Q: What is the target, and where is its site?

A: It is a DUF3847 domain-containing protein. The site is largely helical, rich in charged residues, and includes both ends of the chain. Every structure and outcome here is computed rather than measured.

Q: The target sequence is: MNRVEKLLIKAQEISEIKRKERLRNMTDEELDNRIEQLRTELGISKEQYESPGFHSWLMNKVQQLRGELDEKN

The starting antibody Fv is: VH: QVQLVQSGGGLVQPGGSLRVSCAASGFTYNKYADDWVRQAPGKGFEWVGRSIKLGSDVTTEYAASVRGRFTISRHTSEDLLYLELNTVKTEDTAVYFCARTTPIRDRSTGEDYDEHIWGQGTMVTVSS VL: DIQMTQSPSSVSASVGDRVIITCRASQGVYEDLAWYQQKPGRAPRLLIYDASRLESGVPSRFSGRGSGTEFTLTINSLQPEDFATYYCQQDDSFPLTFGGGTKVEIK

Backbone model:
């Protein structure tokens, strides 16, 4: 898989993690480390991740990445 | 433990249709890429298409040589990947391979890896 | 389409030799480059992905280098099981494209 495809998979993963946190308060250290790793790879600051507008911002980023993938076709 | 087992293939006349199948076993992920790749006898490889699954979202891409004639599809309940070859030509004669790339996280090291699995190949012969 | 040019097209070598295979892309592909080994009648075997990452179960005598447009596969000490055809493949842009192959034969 190329860089854009890998980024799309990682963006979807961090979105799912954030949704779970909102629903059930996660405390797993391994999960926290994964969140930090994904944030770094995606260029997401801790402040952005914790903001109320994070999900909307991320969905706009995903749309942008999908557009880049489609343009390469 | 993870395997791609191919079936289908065989002889088909020009203008005809054929379906080849790729069955995955041992997979638990819902985010992966599947490719169809073909090799004409005594030749190199040609990419046919890719299906990328992101949970319930699926996107599909085709090589120009097969776009509009071939269709990649899947049956979610049994993790079956299909390649439907329609309006076939003699230049479609090849061994067809399916391949899967799955991103995997090694829990012991915390490192991400890509697992790459190939099917055994299925011969498609287009001849009158 | 990104054209992948592989060289040499064939090489005759002896067991223990160092073999270097090159792959050139017609435009930059970052590190989205894989190396495959294929023996007659078999599925290809992934050796190297992301230009330099060794696939699990592949001997360390195989190594990959490069970025952008120029890439190399090196076999440091050729073994009898390494006589095969080798292909590079870019995974940066659709359509995914392969090099023409390099056949490594016994001298």
């Amino acid at each position: 898989m190329n860089r854009v495809e890998k980024l799309l998979i990682k963006a979807q993963e961090i979105s799912e993690i954030k949704r779970k946190e909102r629903l059930r308060n996660m405390t797993d250290e391994e999960l926290d480390n994964r969140i930090e790793q994904l944030r770094t790879e995606l260029g997401i600051s801790k402040e952005q991740y914790e903001s109320p507008g994070f999900h909307s911002w991320l969905m706009n980023k995903v749309q942008q990445l999908r557009g880049e993938l489609d343009e390469k076709n | 433990q993870v395997q791609l087992v191919q079936s289908g293939g065989g002889l088909v006349q020009p203008g005809g249709s054929l379906r080849v199948s790729c069955a995955a076993s041992g997979f638990t992920y819902n985010k992966y890429a599947d490719d169809w790749v073909r090799q004409a006898p005594g030749k190199g490889f040609e990419w046919v298409g890719r299906s990328i699954k992101l949970g319930s979202d699926v996107t599909t891409e085709y090589a120009a040589s097969v776009r509009g004639r071939f269709t990649i599809s899947r049956h979610t309940s049994e993790d079956l990947l299909y390649l439907e070859l329609n309006t076939v030509k003699t230049e479609d004669t090849a061994v067809y391979f399916c391949a899967r790339t799955t991103p995997i996280r090694d829990r012991s090291t915390g490192e991400d890896y890509d697992e790459h699995i190939w099917g055994q190949g299925t011969m498609v012969t287009v001849s009158s | 389409d990104i054209q992948m040019t592989q060289s040499p097209s064939s090489v005759s070598a002896s067991v223990g030799d160092r073999v270097i295979i090159t792959c050139r892309a017609s435009q930059g592909v970052y590190e989205d480059l894989a190396w495959y080994q294929q023996k007659p009648g078999r599925a290809p075997r992934l050796l190297i992905y992301d230009a330099s990452r060794l696939e699990s179960g592949v001997p360390s005598r195989f190594s990959g280098r490069g970025s952008g447009t120029e890439f190399t596969l090196t076999i440091n000490s050729l073994q009898p099981e390494d006589f095969a055809t080798y292909y590079c493949q870019q995974d940066d842009s659709f359509p995914l494209t392969f090099g023409g192959g390099t056949k490594v034969e016994i001298k």

How are residues named?

A: Numbering is sequential along each chain. Antibody residues carry HC (heavy chain) or LC (light chain); all others are the target's.

Q: The first step is HC T59D, at a threonine with no lasting target contact. Would it leave binding unaffected?

A: No, predicted binding drops sharply, with no reliable bound arrangement to explain why. The start remains the working design.

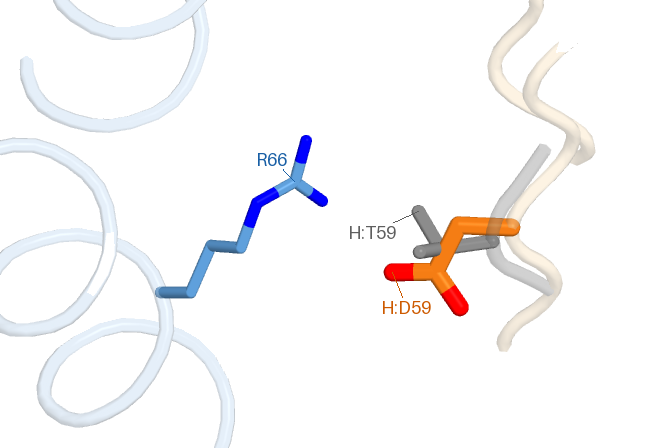
HC T59D overlaid on the earlier pose near Arg66, with the old side chain gray, the new orange and target residues blue. In every panel, a dashed line is a polar contact in that particular model; a bond that most other predictions lack is treated as absent in the text.

Q: HC K31H replaces a lysine that touches Ile9 and Gln12 and pairs with Glu16. Is complex formation favoured or disfavoured?

A: Favoured in the prediction, so it is kept. Histidine retains only Ile9, while LC Ser93 gains contact with Lys72. These contacts do not clearly explain a gain despite the lost salt bridge.

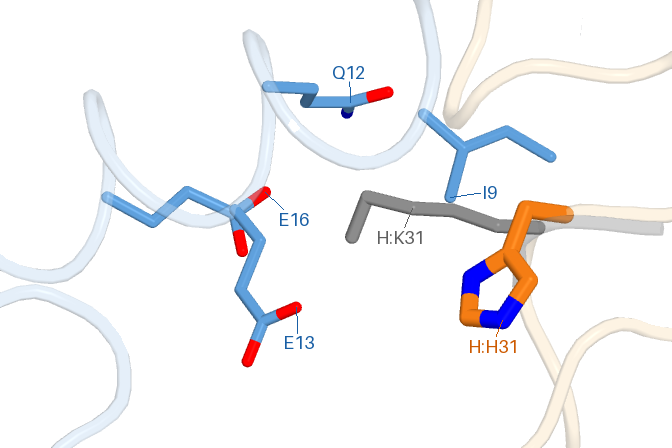
HC K31H with Ile9, Gln12 and Glu16.

Q: HC P103L changes a proline resting against Met1 and Ile9. Does it strengthen or weaken binding?

A: Neither; predicted binding stays about the same, and proline stays. Leucine reaches Lys6, Ile9 and Lys10, but lost contacts with Met1 and, elsewhere, Gln37 may offset that.

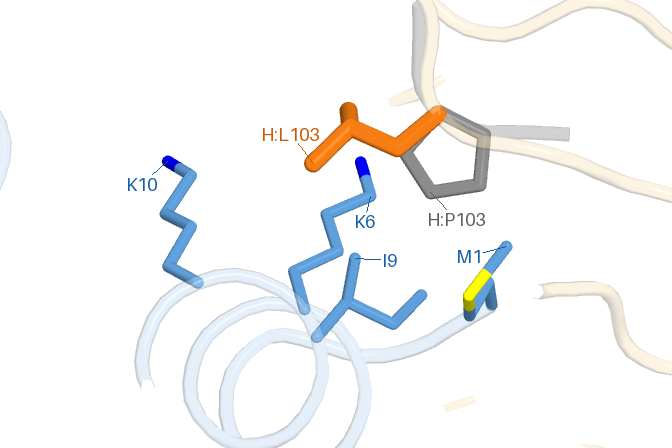
HC P103L with Met1, Lys6, Ile9 and Lys10.

Q: In HC I52L+P103Y+R105F + LC F94Y, the old residues respectively touch Glu5, Met1/Ile9, Arg34 and Lys72/Asn73. Is binding unaffected?

A: No, predicted binding rises, and all four are kept. HC Tyr103 lies against Lys6, Ile9 and Lys10, hydrogen-bonding to Lys10. HC Phe105 meets Arg34, HC Leu52 keeps Glu5, and LC Tyr94 holds Asn73. Broader packing and removal of arginine-arginine repulsion may help, but no mutation is isolated.

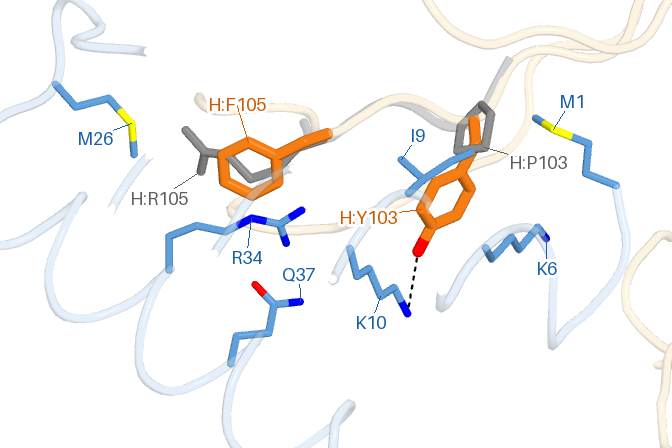
HC P103Y+R105F with Lys6, Ile9, Lys10 and Arg34.

Q: HC N30K replaces an asparagine that grazes Gln12. Does it favour or disfavour the complex?

A: It is predicted to disfavour it strongly and is dropped. No dependable complex emerges, leaving the cause unclear.

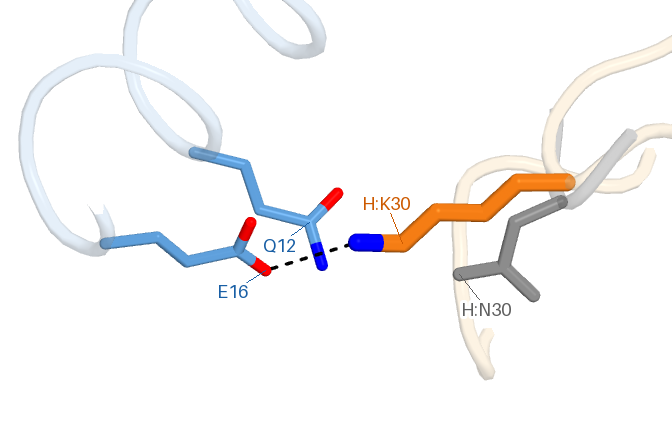
HC N30K with Gln12 and Glu16.

Q: HC R50V+R107K+D114N + LC Y94G alters the salt-bridge partners of Glu5, Glu30 and Lys6, and a tyrosine against Asn73. Is binding stronger or weaker?

A: It is predicted to be much weaker, with no convincing docking, so nothing is kept. Removing two paired charges and a ring could each contribute.

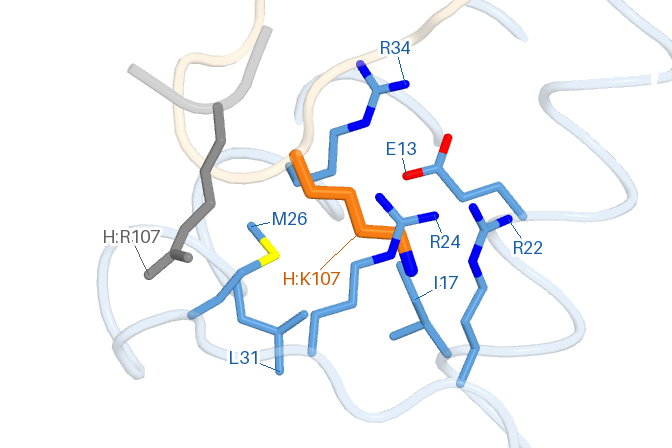
HC R107K overlaid on the earlier pose near Arg22, Arg24 and Met26.

Q: HC R50S+Y103F + LC S93K changes the partners of Glu5, the Lys6/Ile9/Lys10 patch and Lys72. Would binding stay the same?

A: No, it is expected to fall steeply, and the set is discarded. Placement is uncertain, but the new side chains can supply neither the Glu5 salt bridge nor the Lys10 hydrogen bond, which may matter.

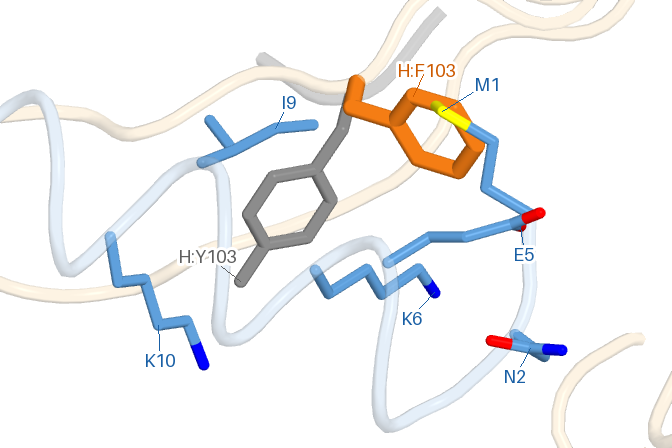
HC Y103F overlaid on the earlier pose near Lys6, Ile9 and Lys10.

Q: HC H31Y+Y103V+F105S+D114E changes residues contacting Ile9, that same patch, Arg34 and Lys6. Is complex formation favoured or disfavoured?

A: Strongly disfavoured in the model, with no trustworthy structure, so the working design stands. Shrinking two aromatic side chains may cost packing, though the effects cannot be separated.

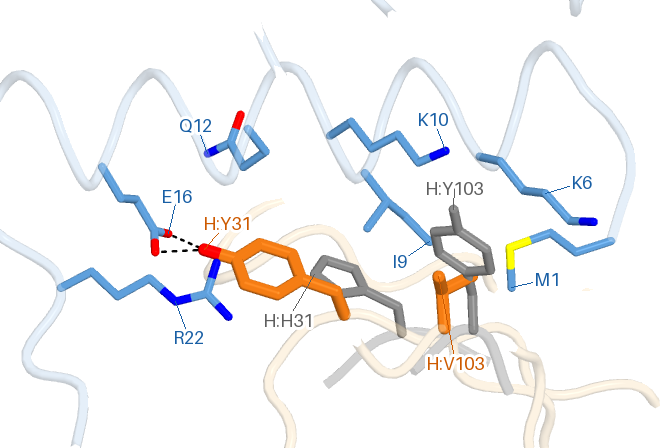
HC H31Y+Y103V with Lys6, Ile9, Lys10 and Gln12.

Q: In HC A33G+G110S+D112E, alanine skims Met1, glycine skims Gln37, and aspartate pairs with Arg34. Does binding strengthen or weaken?

A: Neither; predicted binding is similar, and none is kept. HC Glu112 adds bonds to Lys10 and Gln37, but HC Arg107 loses its bonds to Asn25 and Glu30, perhaps cancelling the benefit.

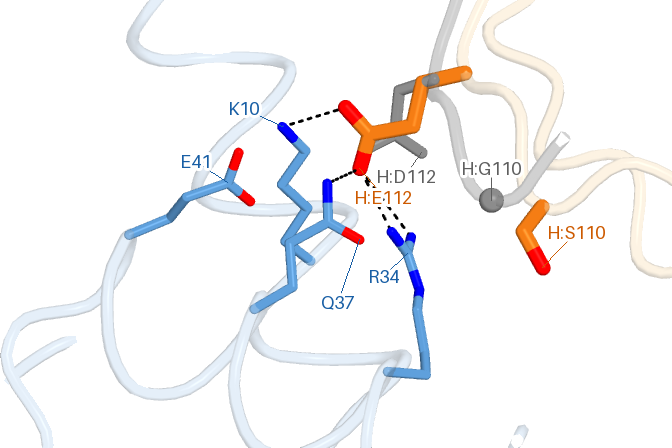
HC G110S+D112E with Lys10, Arg34, Gln37 and Glu41.

Q: HC N30Y+F105M + LC D92E changes residues that brush Gln12, rest on Arg34, and bond with Asn2 and Lys72. Is binding unaffected?

A: No, predicted binding drops greatly, so these are set aside. HC Tyr30 bonds to Gln12 and LC Glu92 still pairs with Lys72, but HC Met105 shifts to Ile9 and Glu13. Leaving Arg34 may hurt, as may bonds lost elsewhere to Lys10, Asn25 and Glu30.

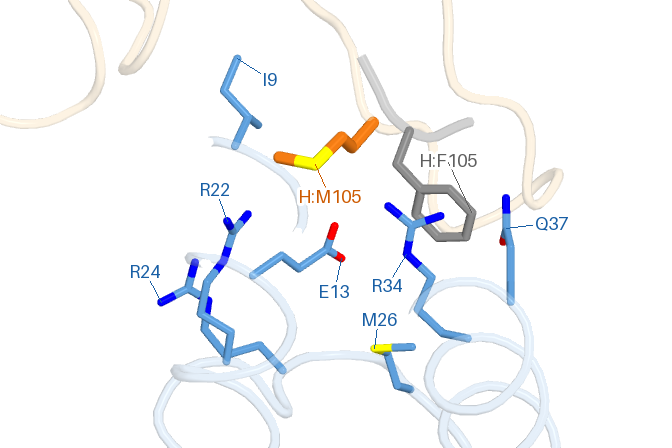
HC F105M with Ile9, Glu13 and Arg34.

Q: In HC N30K+T101E+H116D, asparagine grazes Gln12, threonine grazes Met1, and histidine has no regular contact. Is the complex favoured or disfavoured?

A: Favoured, by prediction, and all three join the working design. HC Lys30 pairs with Glu16, HC Glu101 touches Met1 and hydrogen-bonds to its backbone, and HC Asp116 remains unengaged. An acid plausibly suits the target's amino terminus. HC N30K fares badly alone, so its effect apparently depends on its companions.

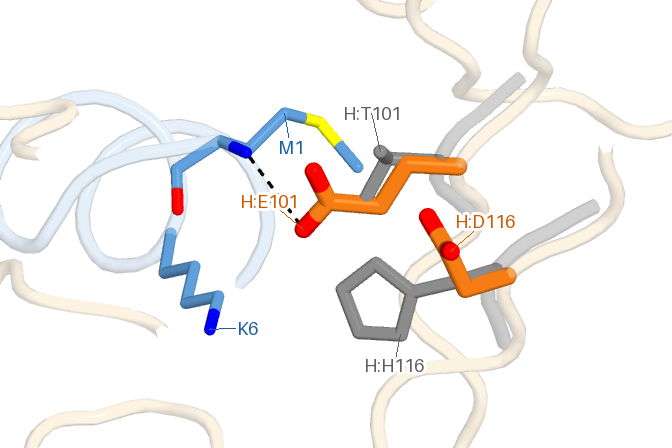
HC T101E+H116D with Met1 and Lys6.

Q: HC R50F replaces the arginine paired with Glu5. Does it strengthen or weaken binding?

A: It is predicted to weaken it greatly, leaving no settled arrangement, so arginine stays. Phenylalanine cannot balance the charge on Glu5, which suggests that salt bridge matters.

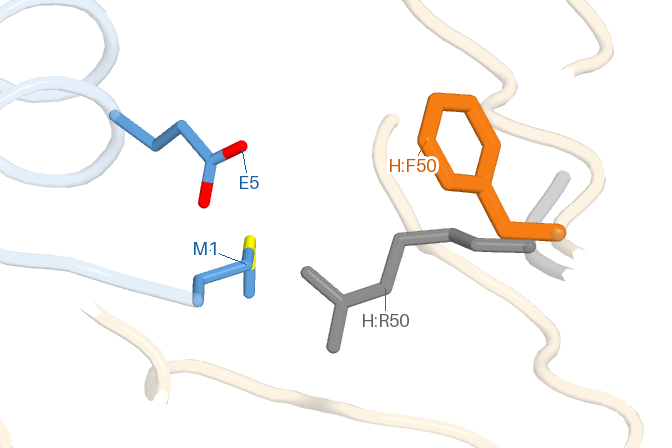
HC R50F overlaid on the earlier pose near Met1 and Glu5.

Q: HC L54F+F105Y + LC Y49P+D92E changes contacts with Ile9, Arg34, Lys6 (faintly) and Asn2/Lys72. Would binding be unchanged?

A: No, computed binding falls sharply, and none is retained. HC Phe54 adds Glu5 while HC Leu52 loses Met1 and Glu5; the Arg34 and Lys72 contacts persist. Crowding, or a framework distorted by proline, could be responsible.

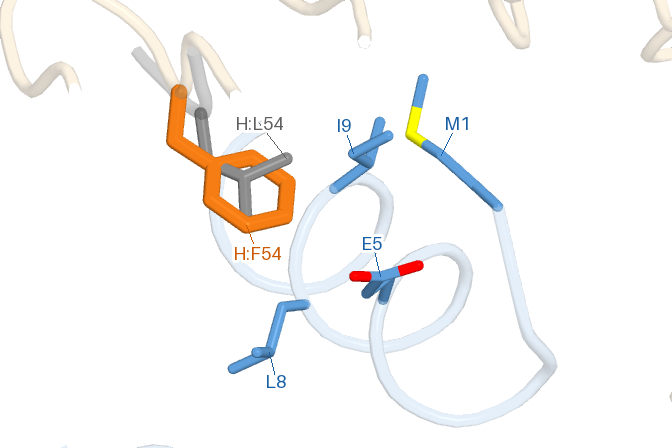
HC L54F with Met1, Glu5, Leu8 and Ile9.

Q: HC E101T+F105R+R107L + LC Y30D changes the partners of Met1, Arg34, Asn25/Met26/Glu30 and Arg3. Is complex formation favoured or disfavoured?

A: Heavily disfavoured in the prediction, so the set is dropped. LC Asp30 pairs with Arg3, but HC Thr101 hardly reaches Met1, HC Arg105 puts positive charge beside Arg34, and HC Leu107 disengages. Those costs probably outweigh the new pair.

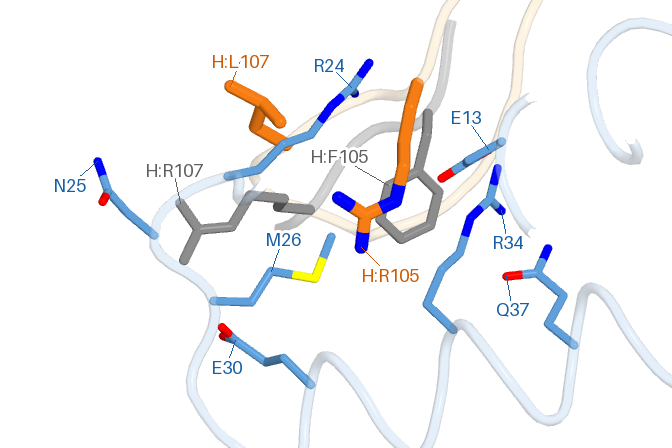
HC F105R+R107L with Asn25, Met26, Glu30 and Arg34.

Q: HC G55E + LC Y49R+Y94H changes residues lightly touching Gln12 and Lys6, and one holding Asn73. Is binding stronger or weaker?

A: Much weaker, as modelled, so nothing carries forward. LC His94 keeps Asn73, but HC Glu55 sits near Glu16, LC Arg49 makes no lasting contact, and LC Arg53 is now near Lys6. Like-charge repulsion is a plausible cause.

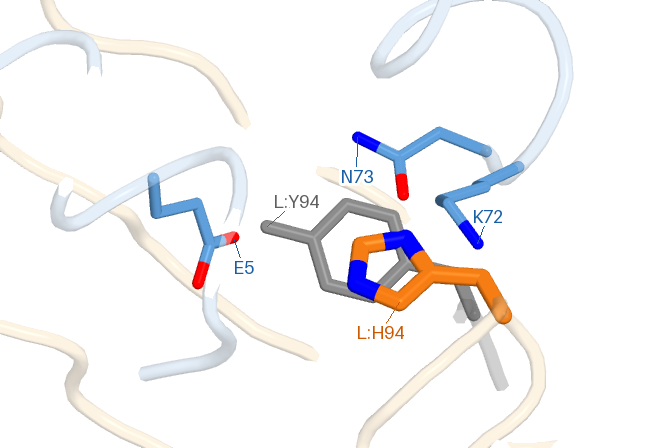
LC Y94H with Glu5, Lys72 and Asn73.

Q: HC R107K replaces an arginine that bonds to Asn25's backbone, touches Met26 and pairs with Glu30. Would it leave binding unaffected?

A: Yes, predicted binding is essentially unaffected; arginine stays. Lysine keeps both bonds without the Met26 contact, suggesting either positive side chain serves.

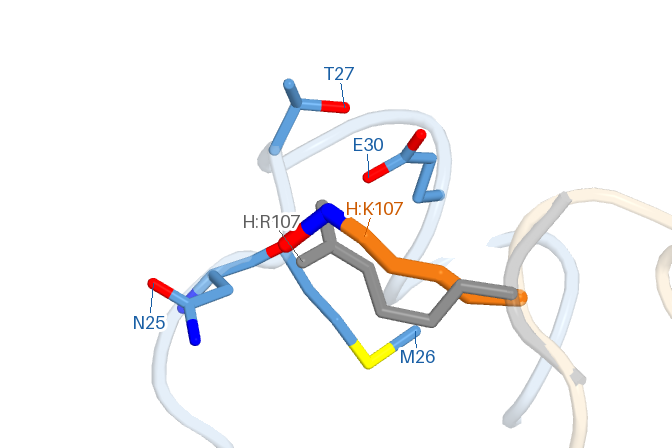
HC R107K with Asn25, Met26 and Glu30.

Q: HC F105Y adds a hydroxyl to the ring against Arg34. Is the complex favoured or disfavoured?

A: Neither, in the prediction, and phenylalanine stays. Tyrosine makes the same contact, so the hydroxyl seems to add little.

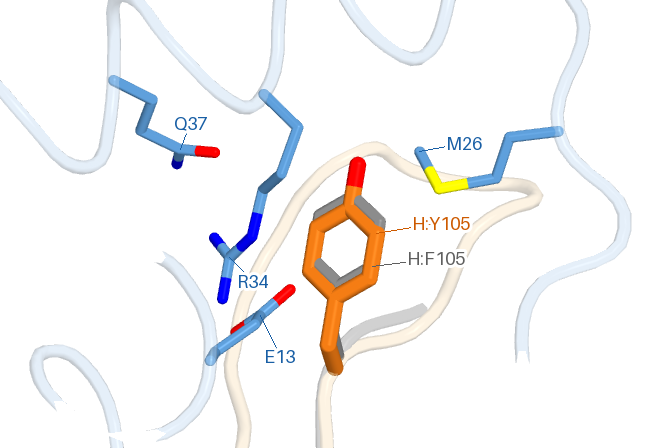
HC F105Y with Glu13, Met26, Arg34 and Gln37.

Q: HC R50S+Y103S + LC Y30R+S93A changes the partners of Glu5, Lys6/Ile9/Lys10, Arg3 and Lys72. Does it strengthen or weaken binding?

A: It is predicted to weaken it severely and is discarded. No credible complex emerges; a lost salt bridge, reduced packing and positive charge near Arg3 are possible reasons.

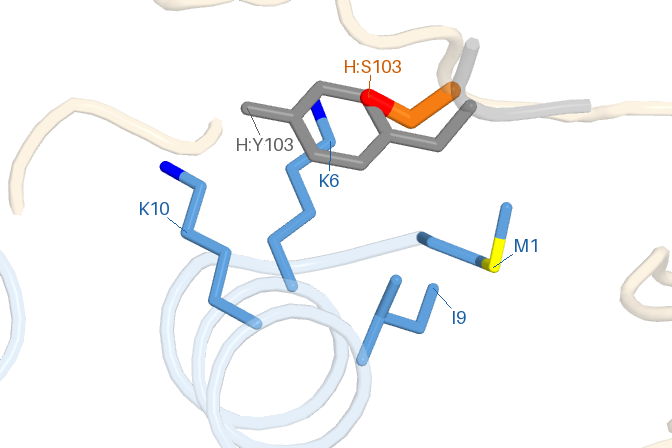
HC Y103S overlaid on the earlier pose near Lys6, Ile9 and Lys10.

Q: Which design is best overall?

A: The one carrying HC N30K+K31H+I52L+T101E+P103Y+R105F+H116D + LC F94Y. Its predicted binding is far better than the start's, with moderate confidence in the interface.

Its sequence is: VH: QVQLVQSGGGLVQPGGSLRVSCAASGFTYKHYADDWVRQAPGKGFEWVGRSLKLGSDVTTEYAASVRGRFTISRHTSEDLLYLELNTVKTEDTAVYFCARETYIFDRSTGEDYDEDIWGQGTMVTVSS VL: DIQMTQSPSSVSASVGDRVIITCRASQGVYEDLAWYQQKPGRAPRLLIYDASRLESGVPSRFSGRGSGTEFTLTINSLQPEDFATYYCQQDDSYPLTFGGGTKVEIK

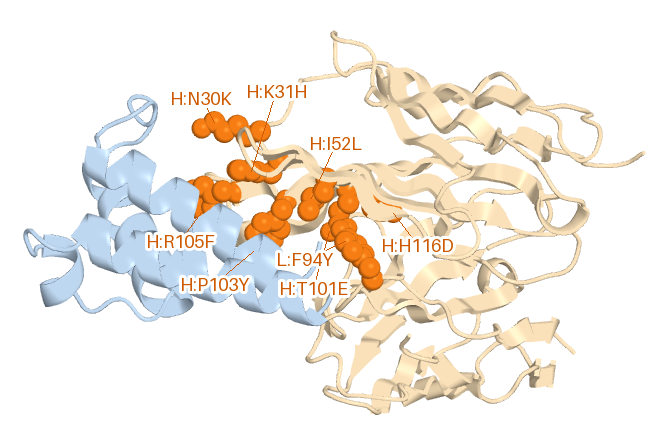
The final complex, target pale blue and binder pale orange, with side chains that differ from the start as orange spheres.

Q: What does this target want from a binder?

A: The predictions favour complementary charges: HC Arg50 at Glu5, HC Lys30 at Glu16, and arginine or lysine at HC 107 for Glu30, with acids at HC 57, HC 112, HC 114 and LC 92 facing Arg66, Arg34, Lys6 and Lys72. HC Glu101 and LC Asp91 hold the backbone of Met1.

They also favour rings: HC His31 on Ile9, HC Tyr103 across Lys6, Ile9 and Lys10, phenylalanine or tyrosine at HC 105 against Arg34, and LC Tyr30 and LC Tyr94 on Arg3 and Asn73. Many of these preferences rest only on modelled contacts or grouped mutations.

They argue against replacing HC Arg50, placing aspartate at HC 59, adding HC Lys30 without its companion mutations, and, less certainly, shrinking the aromatic contacts or bringing more like charges together.